Biochemist: How does an antibody grip a surface where greasy strand side chains lie among charges and exposed backbone? Our target is a peptidase S24/S26A/S26B/S26C domain-containing protein from Paludibacterium denitrificans.

Target: MERPSLRLIPRATLTIAERLWAKRHGYKKESLFSIVASGDSMEPTIPNGASLIVHRQQEIANGKVHVICRGNECYVKRLYKQMDGSVTIHSDNEKLYREINAKPDDPDTLHVVGLVVSVSFNI

Starting Fv, numbered sequentially along each chain: VH: QVQLVQSGAEVKKPGASVKVSCKASGYTFEYFFHSWVRQAPGQGIEWMGWILGFFEIPNYAQKVQGRVTMTTDRSTSTAYMDLRSLRSDDTAVYYCAREGEGDEPVLGTRSSMDVWGQGTTVTVSS VL: DVVMTQSPLSLPVTLGQPASISCRSSQSLLRSDGNNYLNWFQQRPGQSPRRLIYKASNRDSGVPDRFSGSGSGTDFTLKISRVEAEDVGFYYCMQNIQEPYTFGGGTKVEIK

Computed backbone of the complex, before any changes:
Amino acid sequence: MERPSLRLIPRATLTIAERLWAKRHGYKKESLFSIVASGDSMEPTIPNGASLIVHRQQEIANGKVHVICRGNECYVKRLYKQMDGSVTIHSDNEKLYREINAKPDDPDTLHVVGLVVSVSFNI
Amino acid sequence: QVQLVQSGAEVKKPGASVKVSCKASGYTFEYFFHSWVRQAPGQGIEWMGWILGFFEIPNYAQKVQGRVTMTTDRSTSTAYMDLRSLRSDDTAVYYCAREGEGDEPVLGTRSSMDVWGQGTTVTVSS
Amino acid sequence: DVVMTQSPLSLPVTLGQPASISCRSSQSLLRSDGNNYLNWFQQRPGQSPRRLIYKASNRDSGVPDRFSGSGSGTDFTLKISRVEAEDVGFYYCMQNIQEPYTFGGGTKVEIK
């Protein structure tokens, strides 16, 4: 049985801390957005309620965490490109979540929205 | 109040283009998926695609791929659907609709059209 | 594409009596999350569609409780327990399990 993925809760603007982080790393602020992850599918990498900075890009950075959409559902997942053109969609909480393999001819188009470049959370 | 208000009726000739607007109010527009559908006279409903302004991604039904462009303007909370190379069988009422389940913009849940615009009649005739 | 087949195409009903509309899909609408991705819409004469039911059985806010949805997999039913005059119009099922999202052909409900 597939468990619910992380919820993505959009935010309008980067925090001051996120903007300073972006400047230090050479990102243009318009190429970034912030989103809140809710749920446990990427634990321990992304705790519930973590704030994510996402760099808008369609290119898959192999083995890295991305924001993606399949149809009108969006997720935060780790992606692996395969030699046959498919994409492995991996949840870091492996004990509770199974991998998904997105094939090029799947009815729902896979959209790569961007690369997660920072995770922050309150303790 | 959550509301979608569409632009007025249009009469076009074959080969022309039409751009329908859909202005949202009462919610944070760019955080929701918006679908476009159409309904030809005396016929059923055909889904044309969706757009999500926050991620700036559109997705189109294959039947209209190549002829349609869906965009948003976040500053005016407006979605647009531009259909090109019009044919007589494009005559229909065009609807925009918000996709949702409840009040929160939760993007990890597959939802369907919970709020609809009033429709825009597009007539294509020579 | 998922083909959605509604029956009947026309449904004359007597006020106060129950009505039932059937929707069949060419493939299962049940996902591994336990949800059936089947929706019901009402379109009153001269109006835009209005969602009544999502995920097969969940009634939208403001929809009267005389409307209920049931079914799973490939067979779904919309029931109106006691038809009222305001229920006249077209009813459509729609699947959103996969793109393209497809609608049934519609069922015209009218008072006889």

Structural biologist: Every structure and outcome here is predicted by computation, without laboratory measurement. Each variant builds on the incumbent, the best design so far.

Biochemist: What does heavy-chain P105V with light-chain E99Y and Y101N do to the interaction?

Structural biologist: It loosens greatly in the prediction. Light-chain Y99 trades target D108 for G71 and N72, while light-chain N101 loses tyrosine's hydrogen bond to target N72. The new contacts apparently cannot compensate.

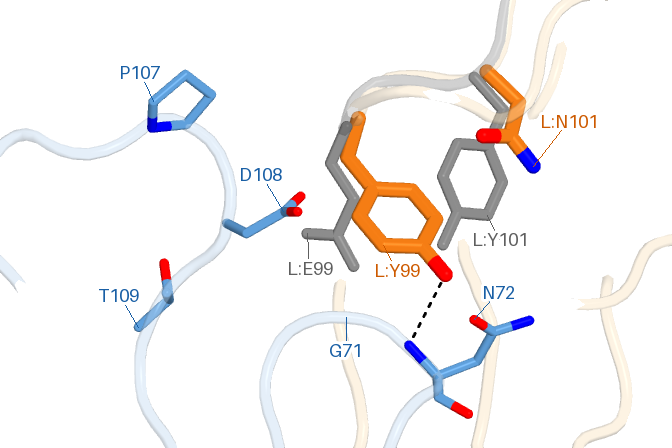
Light-chain E99Y and Y101N near target G71, N72 and D108, with old side chains gray, new ones orange and target residues blue. Only one of the repeated predictions is pictured each time, with dashes for its possible hydrogen bonds; a bond that most other predictions lack is treated as absent in the text.

Biochemist: How would heavy-chain I57F with light-chain R31L and D33E change engagement?

Structural biologist: Modelled engagement weakens sharply. The phenylalanine adds contact with target C69, but leucine cannot keep arginine's salt bridge to target E73, and heavy-chain R110 loses hydrogen bonds. Those polar losses may dominate.

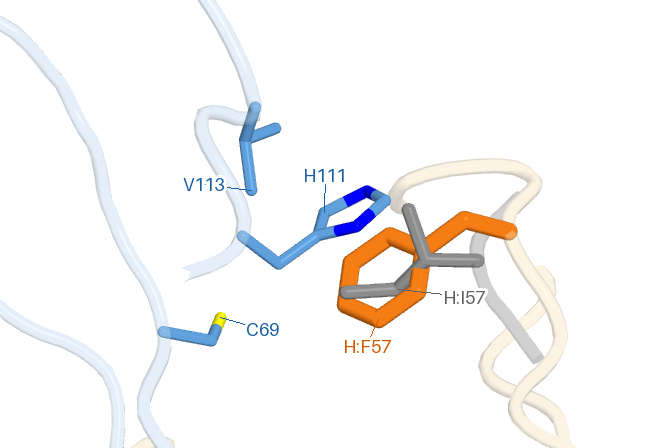
Heavy-chain I57F beside target C69, H111 and V113.

Biochemist: Do heavy-chain N59S and light-chain Q98Y weaken or strengthen binding?

Structural biologist: They weaken predicted binding. Tyrosine still rests against target P107, but the shorter serine hardly reaches target H111, a possible cause.

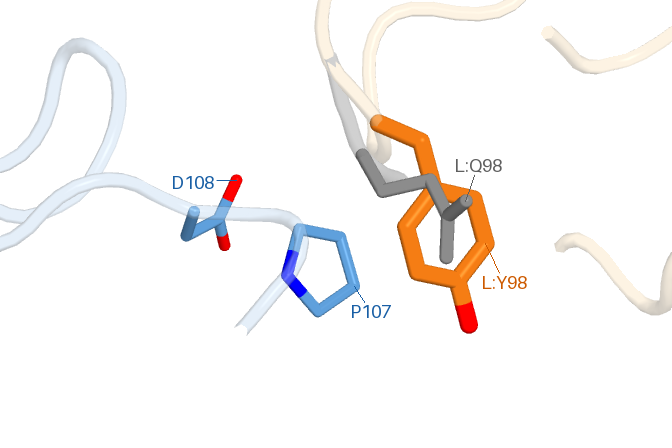
Light-chain Q98Y beside target P107 and D108.

Biochemist: Does the variant with heavy-chain E104Q and light-chain Q98K outperform the incumbent?

Structural biologist: No, it is predicted to underperform. Neutral glutamine forfeits the salt bridge to target R7, and lysine leaves target P107. Either loss could matter.

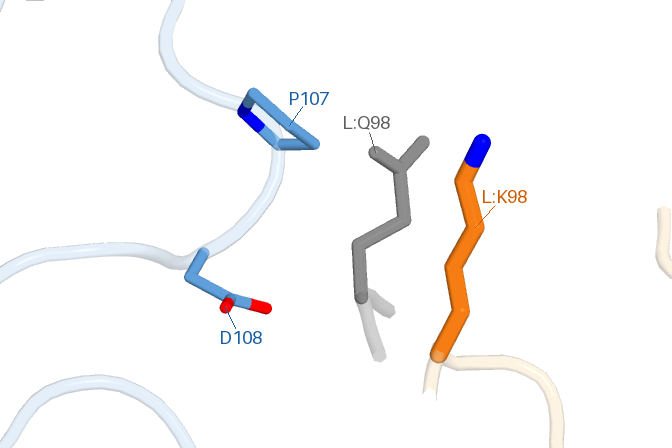
Light-chain Q98K with target P107 and D108.

Biochemist: Say what heavy-chain F55Y, I57V and V106A do to the interaction.

Structural biologist: They loosen the modelled interaction. Heavy-chain F55 nestles among target F33, I35, V67, C69, C74 and V113. Tyrosine shifts to hydrogen-bond with target V112's backbone, perhaps because its hydroxyl suits that greasy patch poorly. The smaller valine loses target H111 and V113, and alanine loses target R7.

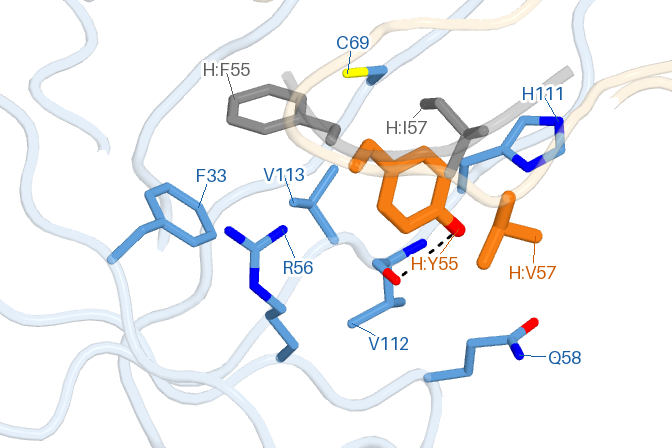
Heavy-chain F55Y and I57V with target F33, H111, V112 and V113.

Biochemist: How would heavy-chain R110H and light-chain Q98I change engagement?

Structural biologist: Predicted engagement falls steeply. Isoleucine keeps contact with target P107, but histidine, shorter and mostly neutral, loses arginine's salt bridges to target E73 and D108, the likelier cost.

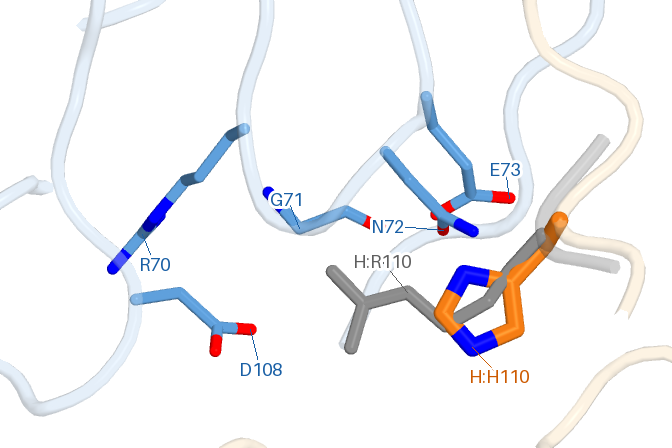
Heavy-chain R110H among target N72, E73 and D108.

Biochemist: Do heavy-chain L107I and S111L with light-chain E99D weaken or strengthen binding?

Structural biologist: They greatly weaken computed binding. The original residues use their backbones to bond with target C74, N72 and D108, respectively. This variant cannot be placed reliably, so contacts offer no explanation.

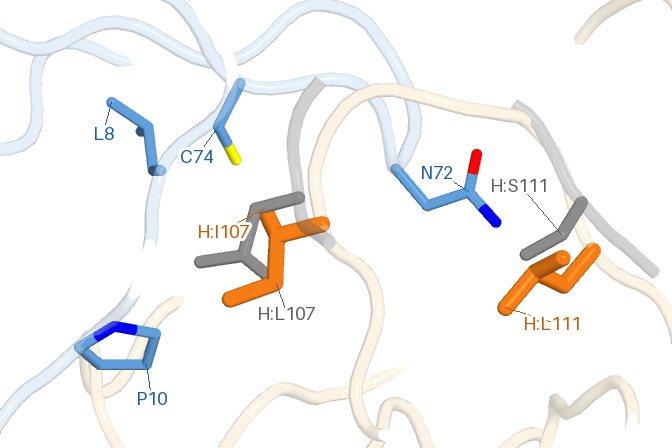
Heavy-chain L107I and S111L with target L8, P10, N72 and C74.

Biochemist: Does the heavy-chain F33N and F54A variant beat the incumbent?

Structural biologist: No, its expected binding is weaker. Asparagine exchanges packing against target N72 and C74 for a hydrogen bond to N72's backbone. Alanine keeps target P10 but loses R11, F33 and R56. Lost aromatic surface is a plausible cause.

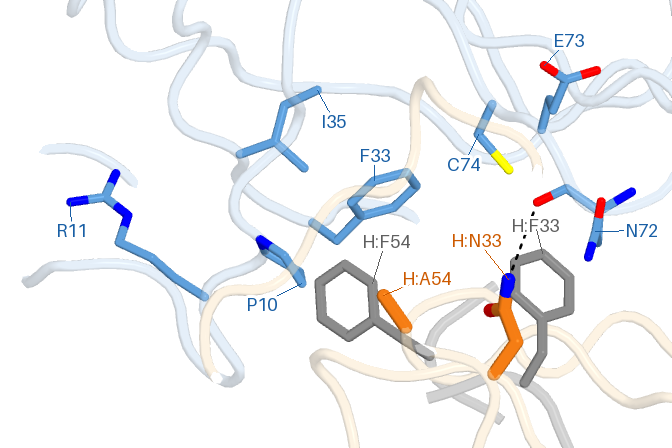
Heavy-chain F54A and F33N near target P10, F33, N72 and C74.

Biochemist: What do heavy-chain F54I and R110D with light-chain S32G do to the interaction?

Structural biologist: They loosen it severely in the prediction, leaving no trustworthy geometry. Aspartate might repel arginine's former partners, target E73 and D108. The ring against target P10 and the serine bonding to target E2 also disappear, so blame is uncertain.

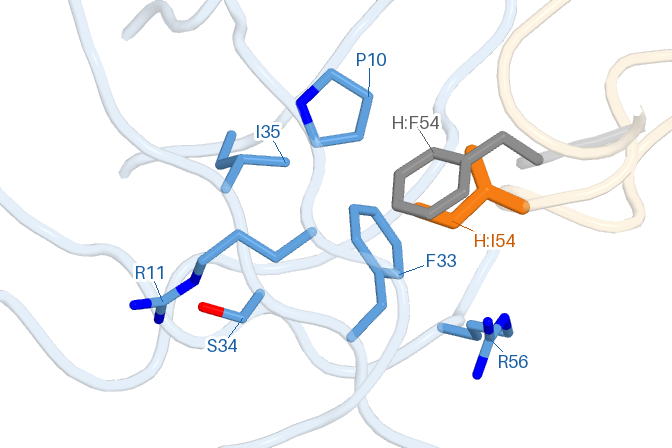
Heavy-chain F54I with target P10, R11 and F33.

Biochemist: How would heavy-chain F33Y and light-chain Q98M change engagement?

Structural biologist: Modelled engagement weakens. Tyrosine retains target N72 but loses C74, and methionine slips off target P107, suggesting a poorer fit. The starting design remains the incumbent.

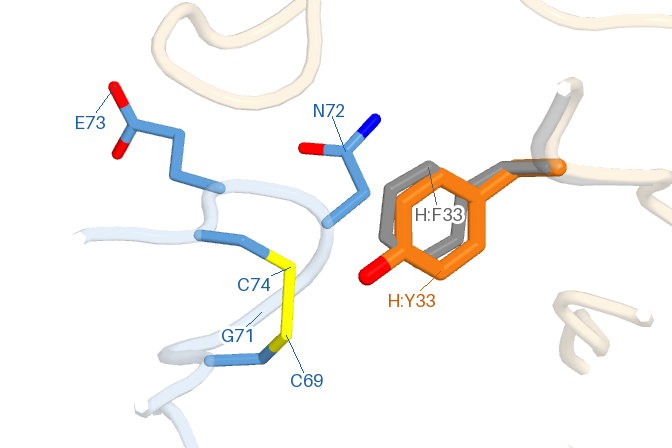
Heavy-chain F33Y beside target N72 and C74.

Biochemist: Do heavy-chain F54Y and E56R weaken or strengthen binding?

Structural biologist: They strengthen predicted binding, and both CDR-H2 mutations carry forward. Tyrosine preserves the ring's packing and adds hydrogen bonds to the backbone of target R11 and S34. The new arginine lies against target R56 despite their like charges, where glutamate only grazes it. The hydroxyl is an appealing explanation, but neither mutation is tested alone.

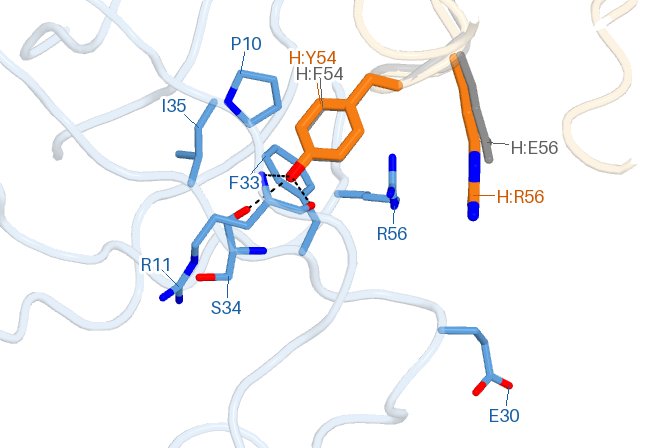
Heavy-chain F54Y and E56R near target R11, S34 and R56.

Biochemist: Does the heavy-chain F33L and R56G variant outperform this incumbent?

Structural biologist: No, it is computed to underperform. Leucine loses target C74, as asparagine and tyrosine do here, and glycine abandons target R56. Removing the like-charge pair apparently does not repay the lost packing.

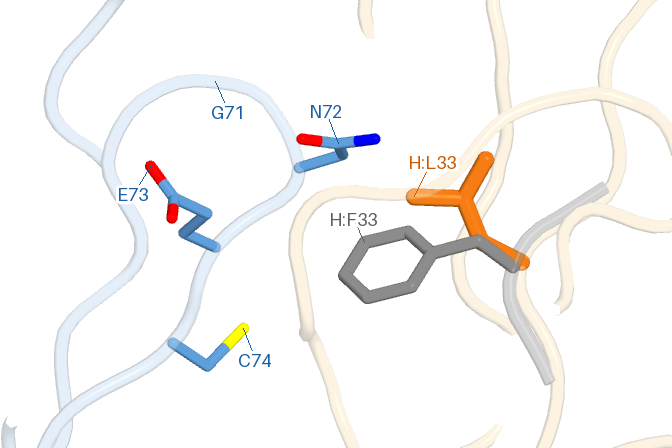
Heavy-chain F33L beside target N72 and C74.

Biochemist: Say what heavy-chain L107I and light-chain I97L do to the interaction.

Structural biologist: They tighten the modelled interaction, and both are kept. Isoleucine still engages target L8 and P10, while the backbone bond to target C74 passes to heavy-chain G108, perhaps seating CDR-H3 better. Light-chain position 97 only brushes target D108 either way. L107I also appears in an earlier losing variant, so its companions seem to matter.

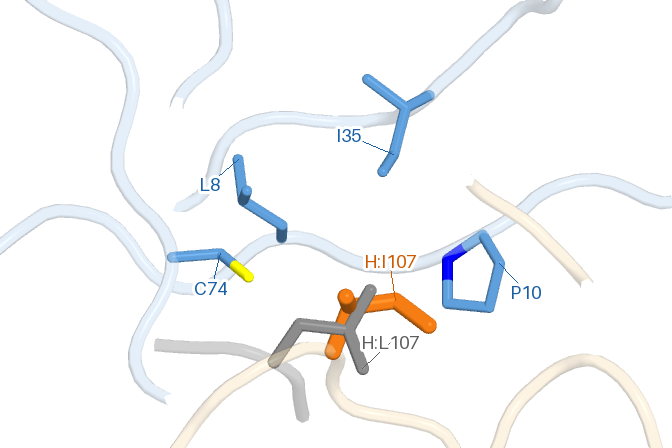
Heavy-chain L107I among target L8, P10 and C74.

Biochemist: How would heavy-chain P58S and S111D with light-chain Y101E change engagement?

Structural biologist: Predicted engagement strengthens, and all three are kept. Serine, like proline, skims target H111. Aspartate preserves the backbone bond to target N72, while glutamate loses tyrosine's bond to it. These contacts do not explain the gain.

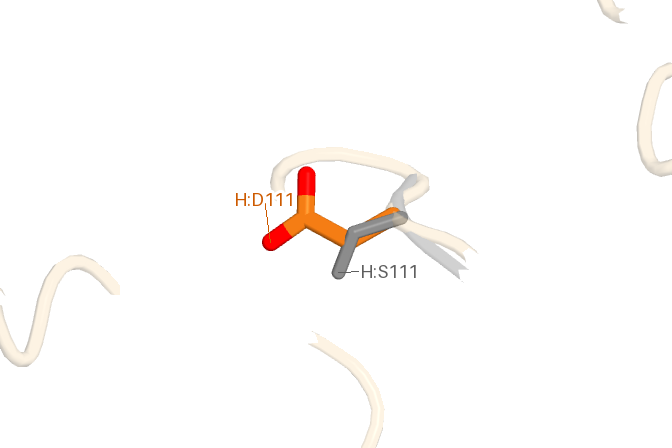
Heavy-chain S111D, with no target residue near enough to draw.

Biochemist: Which design is best overall?

Structural biologist: That last variant, predicted to bind far better than the start. It carries heavy-chain F54Y, E56R, P58S, L107I and S111D, plus light-chain I97L and Y101E.

Final design: VH: QVQLVQSGAEVKKPGASVKVSCKASGYTFEYFFHSWVRQAPGQGIEWMGWILGYFRISNYAQKVQGRVTMTTDRSTSTAYMDLRSLRSDDTAVYYCAREGEGDEPVIGTRDSMDVWGQGTTVTVSS VL: DVVMTQSPLSLPVTLGQPASISCRSSQSLLRSDGNNYLNWFQQRPGQSPRRLIYKASNRDSGVPDRFSGSGSGTDFTLKISRVEAEDVGFYYCMQNLQEPETFGGGTKVEIK

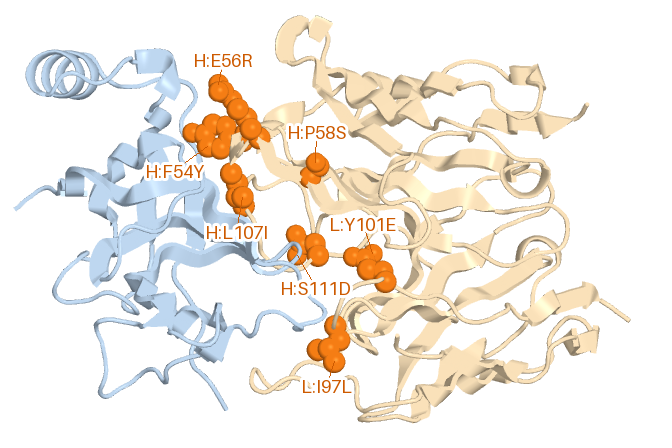
The final complex, with the target pale blue, the binder pale orange and mutated side chains as orange spheres.

Biochemist: So what does this target want from a binder?

Structural biologist: The predictions favor hydrophobic packing bordered by hydrogen bonds and salt bridges. On the heavy chain, that means F55 and I57 on the greasy strands, F33 and W50 around target N72, Y54 reaching target backbone, and I107 and G108 pairing backbone to backbone. They also favor heavy-chain R110 and light-chain R31 facing target E73, and heavy-chain E104 facing target R7.

They disfavor variants that remove those charges, replace heavy-chain F33 or F55, drop the ring at heavy-chain 54, or replace light-chain Q98. Because the mutations come in groups, each single-position preference remains an inference.